Substitutions in a minibinder against Wolbachia dUTPase

The target is deoxyuridine 5'-triphosphate nucleotidohydrolase from Wolbachia sp. subsp. Drosophila simulans.

Target sequence: MQRSKIKVEIKRLSHGEDLSLPCYATVQSAGMDLYAALNDSAVLNPLERLLVPTGIVIAIPNGFEGQVRPRSGLAAKHGITVLNSPGTIDSDYRGEVKICLINLSNQPYEIKRGDRIAQILISPVSQVIWDDREEFCAEETGRNAGGFGSSGR

Starting binder: QTEEEAEEKALEFLDEIADRMGYSDETRESYRQMLRNEGEQAAIPAEASEGRSEEELMEALRSARDSGDPDLQRVLVLALAARVYLEAMNQ

The two are predicted to dock like this:
Amino acid sequence: MQRSKIKVEIKRLSHGEDLSLPCYATVQSAGMDLYAALNDSAVLNPLERLLVPTGIVIAIPNGFEGQVRPRSGLAAKHGITVLNSPGTIDSDYRGEVKICLINLSNQPYEIKRGDRIAQILISPVSQVIWDDREEFCAEETGRNAGGFGSSGR
Amino acid sequence: QTEEEAEEKALEFLDEIADRMGYSDETRESYRQMLRNEGEQAAIPAEASEGRSEEELMEALRSARDSGDPDLQRVLVLALAARVYLEAMNQ
């Protein structure tokens, strides 16, 4: 069931007060679009990075994290992605959410105030308690240690 | 080609990149694990860099190494390796 809801307090900073709050594009969307809270547009030349403010502060409840992800359309069409993805936001972080964008294409790209530049997901997070063992339990079933495209095996 | 075969080709190219770049064994293994465990995330850099040739990406990677830019190096290594995976899967 992927439709449980949690309450997350959010505050818009002064430079983002005229922007909409993040919202889900559809009821099935895993993430909400984040908006660029730039005062003036900025051109991101090839292989340049820019730390883009979103104008929001969020208070993620204990037991959850925020994850910043690129927008796939922006990456595929314009070569713009999030340099430090996945950008984890811990539940005790109270600074402005900022997105480090990078242009991996060979064309400049203009980022304008209000552009949707990334997405944020709020996910449960577990803490590990190690069960330190010399051998795994009696029935060992392993996936290969491959991550890229191998999960369907 | 199968996913396993495509992954093997991508890892072989990644090892070649690591040799060319003079990366330590620790750095190389870190990138190998990222490619294995973060497949969908690794595909994003490959798509975002589609308009660049392999030679252009390698030049950018050398420049990032020389300037001491670990985040850009990581993204470019993943882009280069994930391209090999995606090309193999399309054949």

Nothing here has been measured: every structure and every outcome is a computed prediction.

1. The first candidate changes glutamine 41 to phenylalanine in the binder's third helix. The modelled interface deteriorates sharply against the template, meaning the best design so far, here the starting one. Gln41 only grazes target Arg69 and Ser85, and with the ring in its place the model cannot settle on a binding pose. Those light contacts don't explain so large an effect.

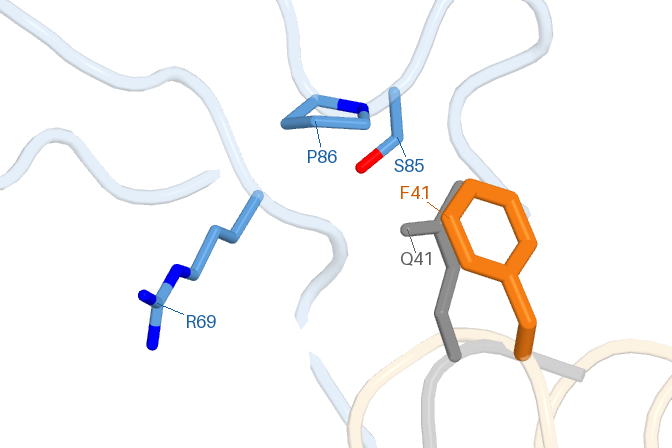
Glutamine 41 to phenylalanine near target Arg69, Ser85 and Pro86, with the old side chain gray, the new one orange and target residues blue. Dashes in these pictures mark polar contacts in a single prediction; the discussion ignores those that don't recur across predictions.

2. Changing proline 45 to alanine in the same helix improves predicted binding. Either residue just brushes target Leu104, but binder Gln41 now packs against target Ser85 and hydrogen bonds to it. Proline lacks the backbone NH that a helix uses for hydrogen bonding, so alanine may let this stretch sit better. The template now carries Ala45.

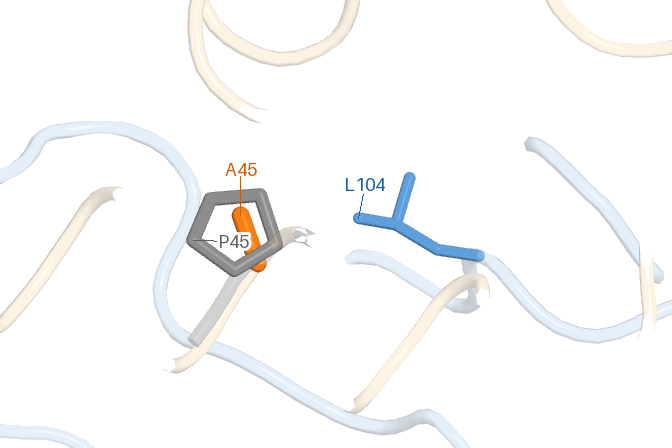
Proline 45 to alanine beside target Leu104.

3. With aspartate 71 to tyrosine, in the fifth helix, the candidate comes out behind in the prediction. Asp71 rests on target Leu83. The tyrosine keeps that contact and reaches target Ser85, while binder Gln41 stops packing there. The ring may be competing for space the binder already uses.

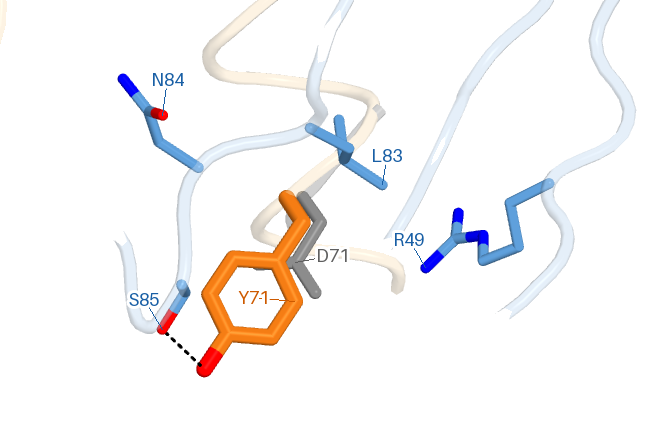
Aspartate 71 to tyrosine with target Arg49, Leu83, Asn84 and Ser85.

4. Next is glutamate 38 to tyrosine, in a binder loop, and predicted binding is essentially unchanged. Both side chains lie against target Pro86, and binder Gln41 loses its hydrogen bond to target Ser85. Aromatic rings often pack well on proline, but this one brings no net benefit.

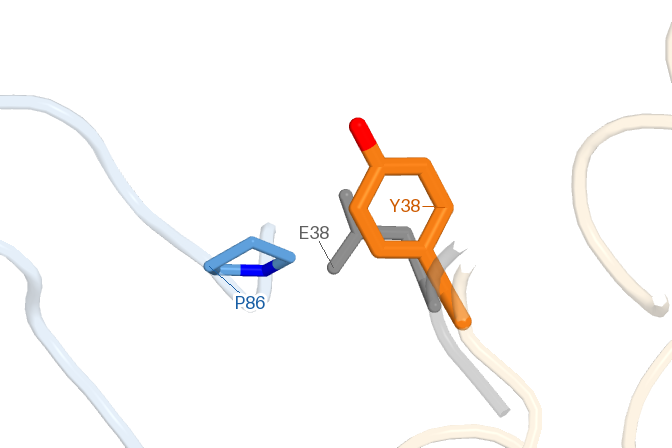
Glutamate 38 to tyrosine beside target Pro86.

5. This candidate pairs glutamate 38 to aspartate with alanine 60 to isoleucine, and the modelled interface improves. The shorter Asp38 eases off target Pro86, touching it and Arg69 only lightly. In the fourth helix, Ile60 packs on target Leu47, which alanine hardly reached. Binder Gln41 also shifts its packing from target Ser85 to Pro70. The hydrophobic contact between isoleucine and leucine is a plausible source of the gain, though neither substitution is tested alone. Both join the template.

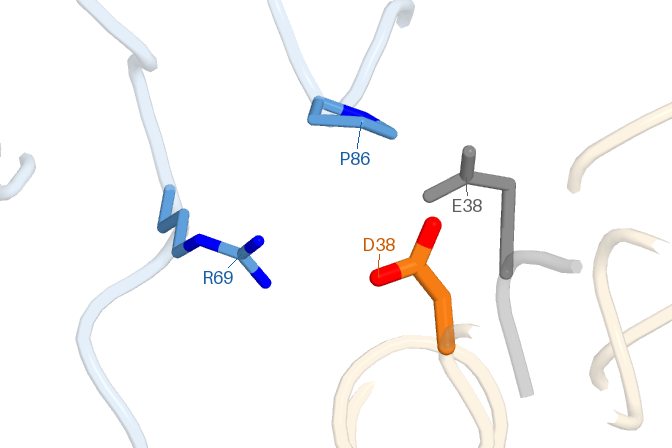
Glutamate 38 to aspartate near target Arg69 and Pro86.

6. Aspartate 38 to glutamate plus arginine 52 to tyrosine comes out about level in the prediction. Glu38 makes only slight contact with target Pro86. From its loop, binder Arg52 packs on target Leu47 and Asn106 and hydrogen bonds to Asn106 and the backbone of Leu104 and Ser105. Tyr52 keeps the Ser105 backbone bond and packs on Ser105 and Asn106. Binder Ala48 and Ser49 lose their packing on target Thr81 and Leu104, respectively. The new packing may offset these losses, but the template stays as it is.

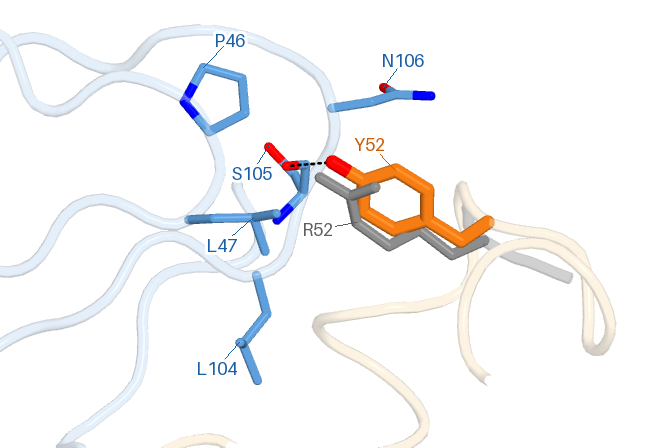
Arginine 52 to tyrosine with target Pro46, Leu47, Leu104, Ser105 and Asn106.

7. Aspartate 38 to asparagine together with glutamine 41 to glutamate leaves the binder about as likely to bind, by the model. Asn38 packs on target Pro86. Glu41 stays on target Pro70 and trades the hydrogen bond to Ser85 for a salt bridge with target Arg69. One polar interaction replaces another, which may be why little changes.

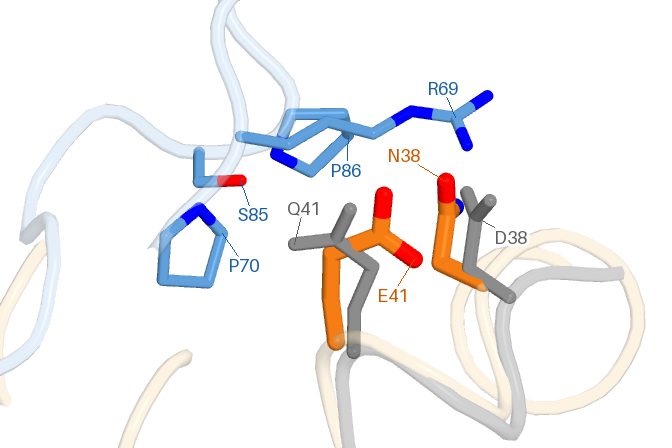
Glutamine 41 to glutamate and aspartate 38 to asparagine near target Arg69, Pro70, Ser85 and Pro86.

8. With alanine 48 to isoleucine and leucine 72 to tyrosine, predicted binding is greatly reduced. Binder Ala48, in the third helix, nestles among target Ala75, Gly79, Thr81 and Leu104. Binder Leu72, in the fifth, lightly touches target Arg49, Leu83, Ile102 and Leu104. The candidate has no reliable pose. Crowding at the snug Ala48 site is a reasonable guess, but either larger residue could be responsible.

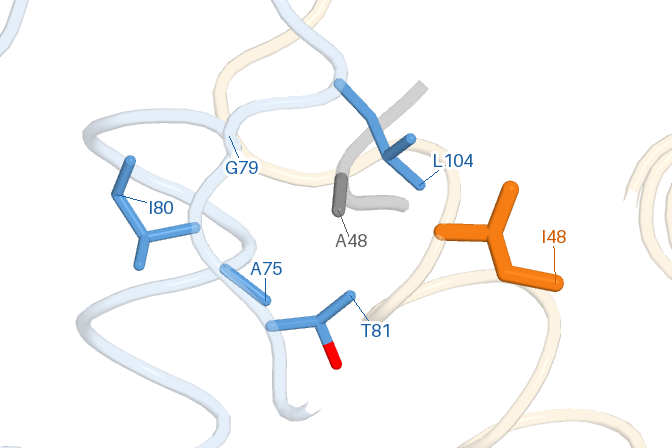
Alanine 48 to isoleucine, overlaid on the template's pose, with target Ala75, Gly79, Ile80, Thr81 and Leu104.

9. Changing glutamate 47 to glycine in the third helix makes no real difference to predicted binding. Binder Glu47 packs on target Ala76, whereas glycine merely skims Ala75. That packing therefore seems dispensable. The template keeps its glutamate.

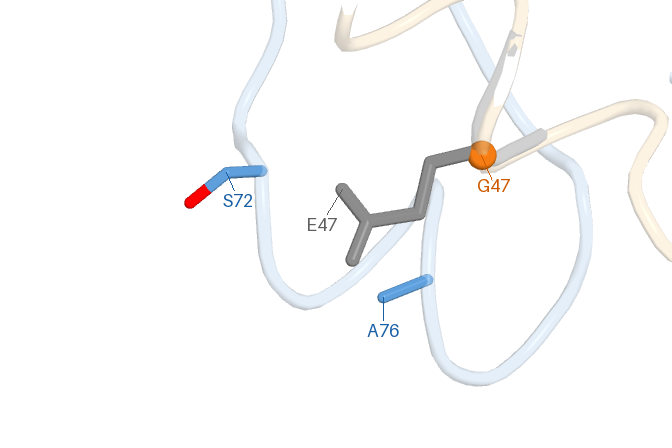
Glutamate 47 to glycine near target Ser72 and Ala76.

10. Glutamine 41 to phenylalanine is tried on the current template, and it comes out ahead in the prediction. Gln41 packs on target Pro70 and hydrogen bonds to Ser85; Phe41 gives up the bond and packs on both, offering a broad nonpolar face to the proline. The same substitution lost its pose in candidate 1, before Ala45, Asp38 and Ile60 were present. Perhaps those changes position the helix to accommodate the ring, though which of them matters is unresolved. Phe41 is carried forward.

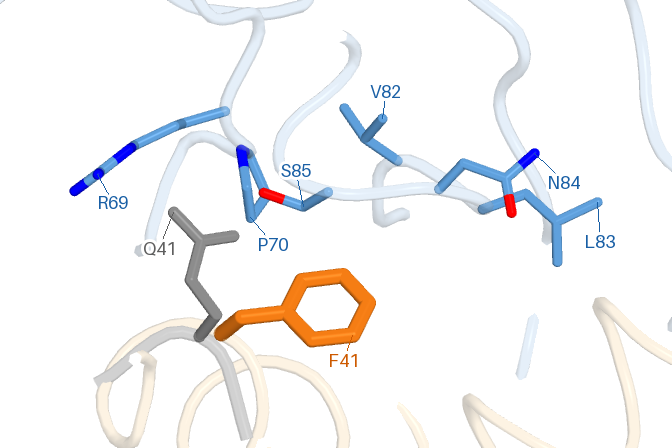
Glutamine 41 to phenylalanine with target Arg69, Pro70, Val82, Leu83, Asn84 and Ser85.

11. Alanine 48 to aspartate makes the binder much less likely to bind, by the model. Asp48 still contacts target Gly79 and Leu104 but loses Ala75 and Thr81. Binder Arg74 moves its hydrogen bond from target Asn84 to the Leu83 backbone, and binder Gly51 gains a backbone bond to target Asn106. The aspartate is probably too large for this close fit, and burying its charge in a mostly nonpolar site would add to the cost.

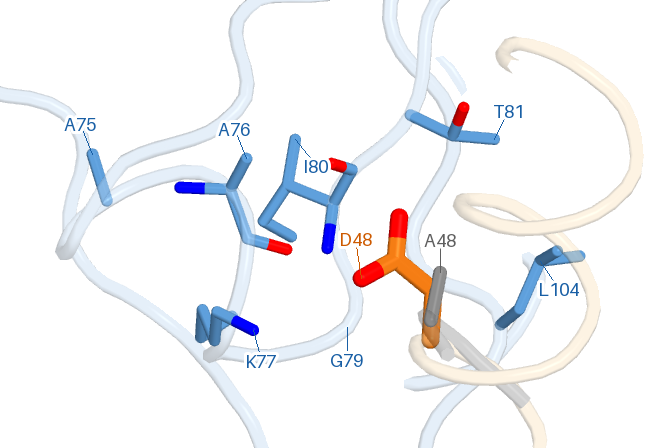
Alanine 48 to aspartate among target Ala75, Ala76, Lys77, Gly79, Ile80, Thr81 and Leu104.

12. When glutamate 47 to arginine is combined with alanine 48 to isoleucine, the modelled interface deteriorates badly. In the template these neighbours cover target Ala75, Ala76, Gly79, Thr81 and Leu104, and with both replaced no dependable pose emerges. Ile48 is shared with candidate 8, which makes it a suspect, but the arginine could also contribute.

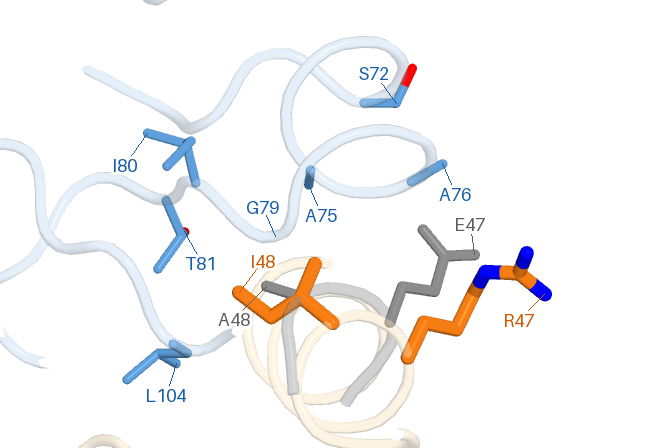
Alanine 48 to isoleucine and glutamate 47 to arginine with target Ser72, Ala75, Ala76, Gly79, Ile80, Thr81 and Leu104.

13. Aspartate 69 to glutamine with leucine 76 to valine falls far behind in the prediction. Binder Asp69, in a loop, forms a salt bridge with target Arg49, which neutral glutamine reduces to a hydrogen bond. Binder Leu76 brushes target Leu104, while the shorter valine makes no lasting target contact. Binder Leu72 gains packing on target Ile102, and binder Arg74 loses its bond to target Asn84. Losing the charge pair is a likely cost, although the valine's share cannot be separated.

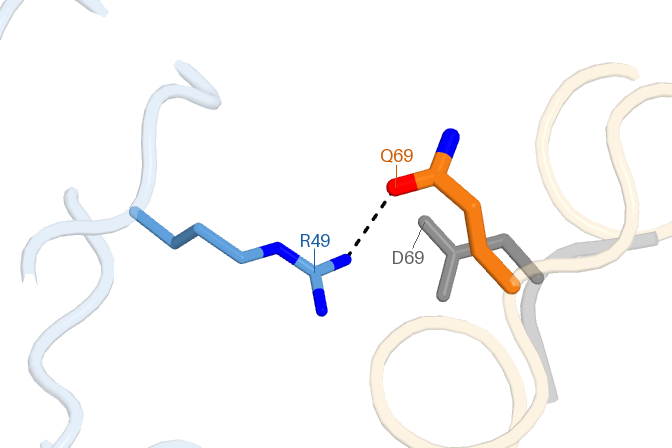
Aspartate 69 to glutamine facing target Arg49.

14. Arginine 52 to tyrosine, on its own, leaves predicted binding roughly unchanged. The tyrosine gives up arginine's packing on target Leu47 and its bond to the Leu104 backbone. It retains the Ser105 backbone bond and packs on Ser105 and Asn106, while binder Gly51 adds a backbone bond to Asn106. As candidate 6 suggested, this target loop seems to accept either large hydrogen bond donor. Arg52 stays.

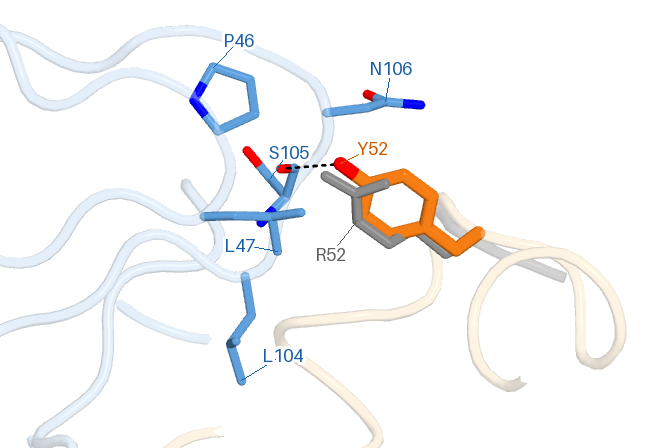
Arginine 52 to tyrosine beside target Pro46, Leu47, Leu104, Ser105 and Asn106.

15. With alanine 48 to tryptophan, predicted binding drops steeply. Where the alanine methyl fitted against target Ala75, Gly79, Thr81 and Leu104, the indole yields no convincing pose. Together with the aspartate and isoleucine candidates, this suggests that the helix lies too close to the target here for a larger side chain.

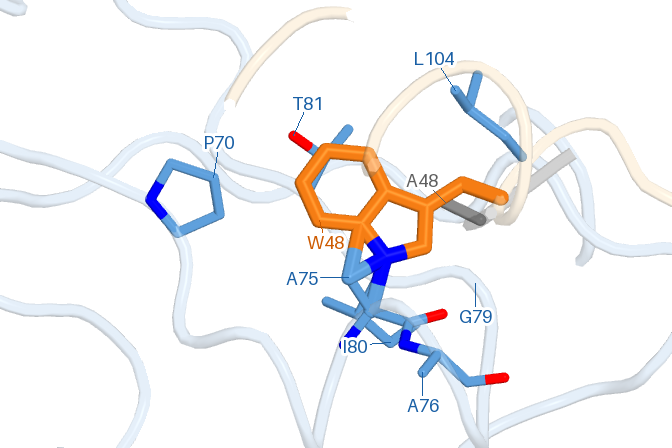
Alanine 48 to tryptophan with target Pro70, Ala75, Ala76, Gly79, Ile80, Thr81 and Leu104.

16. Glutamate 47 to methionine leaves the binder far less likely to bind, by the model. Glu47 rests on target Ala76, but the methionine candidate cannot be placed with confidence. Since glycine was tolerated earlier, losing that contact or the charge is not enough to explain it, and the cause remains unclear.

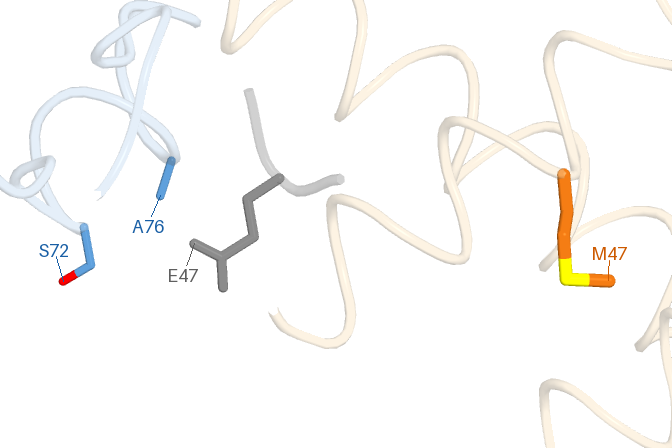
Glutamate 47 to methionine, overlaid on the template's pose, near target Ser72 and Ala76.

17. Serine 49 to arginine, in the third helix, comes out far behind in the prediction. The binder's small Ser49 packs on target Leu104, and with arginine the model finds no trustworthy pose. A long, charged side chain probably fits poorly against this leucine, which binder Ala48 also contacts.

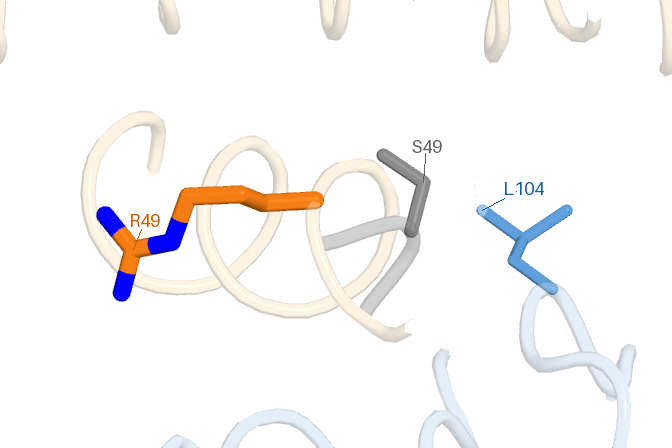
Serine 49 to arginine, overlaid on the template's pose, beside target Leu104.

18. Aspartate 38 to serine with isoleucine 44 to phenylalanine reduces predicted binding. Ser38 packs on target Pro86, where aspartate only grazed Ser85 and Pro86. In the third helix, Phe44 keeps isoleucine's contacts with target Pro70 and Ser72 and adds Ala75, but binder Phe41 loses its packing on Pro70. The two rings, a helical turn apart, may compete for that proline, though an effect of the serine cannot be excluded.

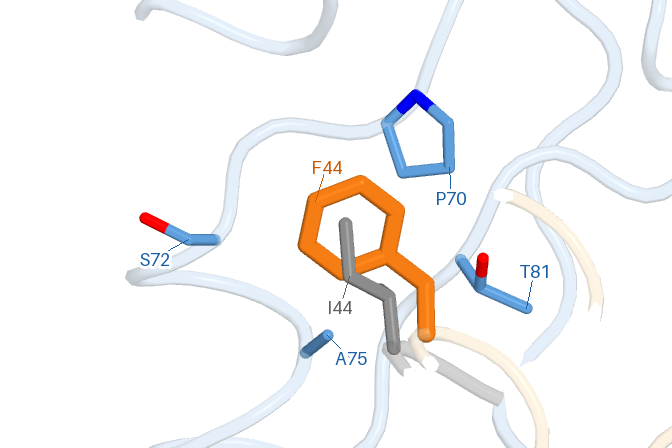
Isoleucine 44 to phenylalanine with target Pro70, Ser72, Ala75 and Thr81.

The best design overall is candidate 10, which carries glutamate 38 to aspartate, glutamine 41 to phenylalanine, proline 45 to alanine and alanine 60 to isoleucine. Its predicted binding is much improved over the starting design, and its interface is modelled with confidence.

Final binder: QTEEEAEEKALEFLDEIADRMGYSDETRESYRQMLRNDGEFAAIAAEASEGRSEEELMEILRSARDSGDPDLQRVLVLALAARVYLEAMNQ

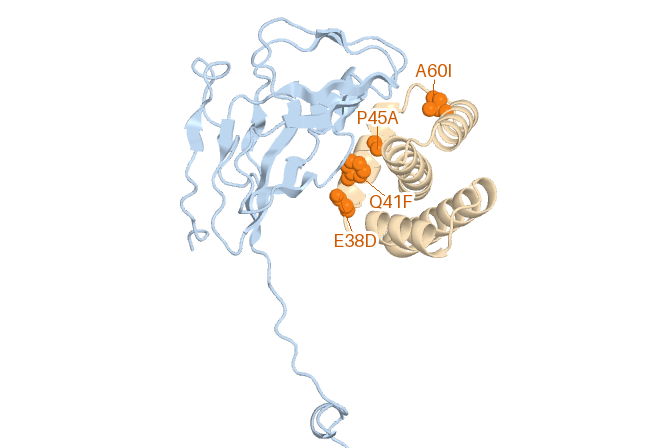
The whole final complex, with the target pale blue, the binder pale orange and the side chains that differ from the start as orange spheres.

For this target, the predictions favor a closely seated third helix with small residues at its centre: binder Ala48 against target Ala75, Gly79, Thr81 and Leu104, Ser49 on Leu104, and alanine instead of proline at 45. Larger nonpolar residues suit the flanks, with binder Phe41 and Ile44 on target Pro70 and Ile60 on target Leu47. Phe41 helps only in the template that already has Asp38, Ala45 and Ile60.

Among the polar contacts, the predictions favor keeping binder Asp69 paired with target Arg49, and Asp71 and Arg74 hydrogen bonded to target Asn84. Position 52 accepts arginine or tyrosine against the target's Ser105 and Asn106, and position 38 appears fairly permissive.

They argue against bulk or charge at binder position 48, arginine at 49, methionine at 47 and tyrosine at 71. Phenylalanine at 44 and the loss of charge at 69 also call for caution, although each was tested only alongside another substitution.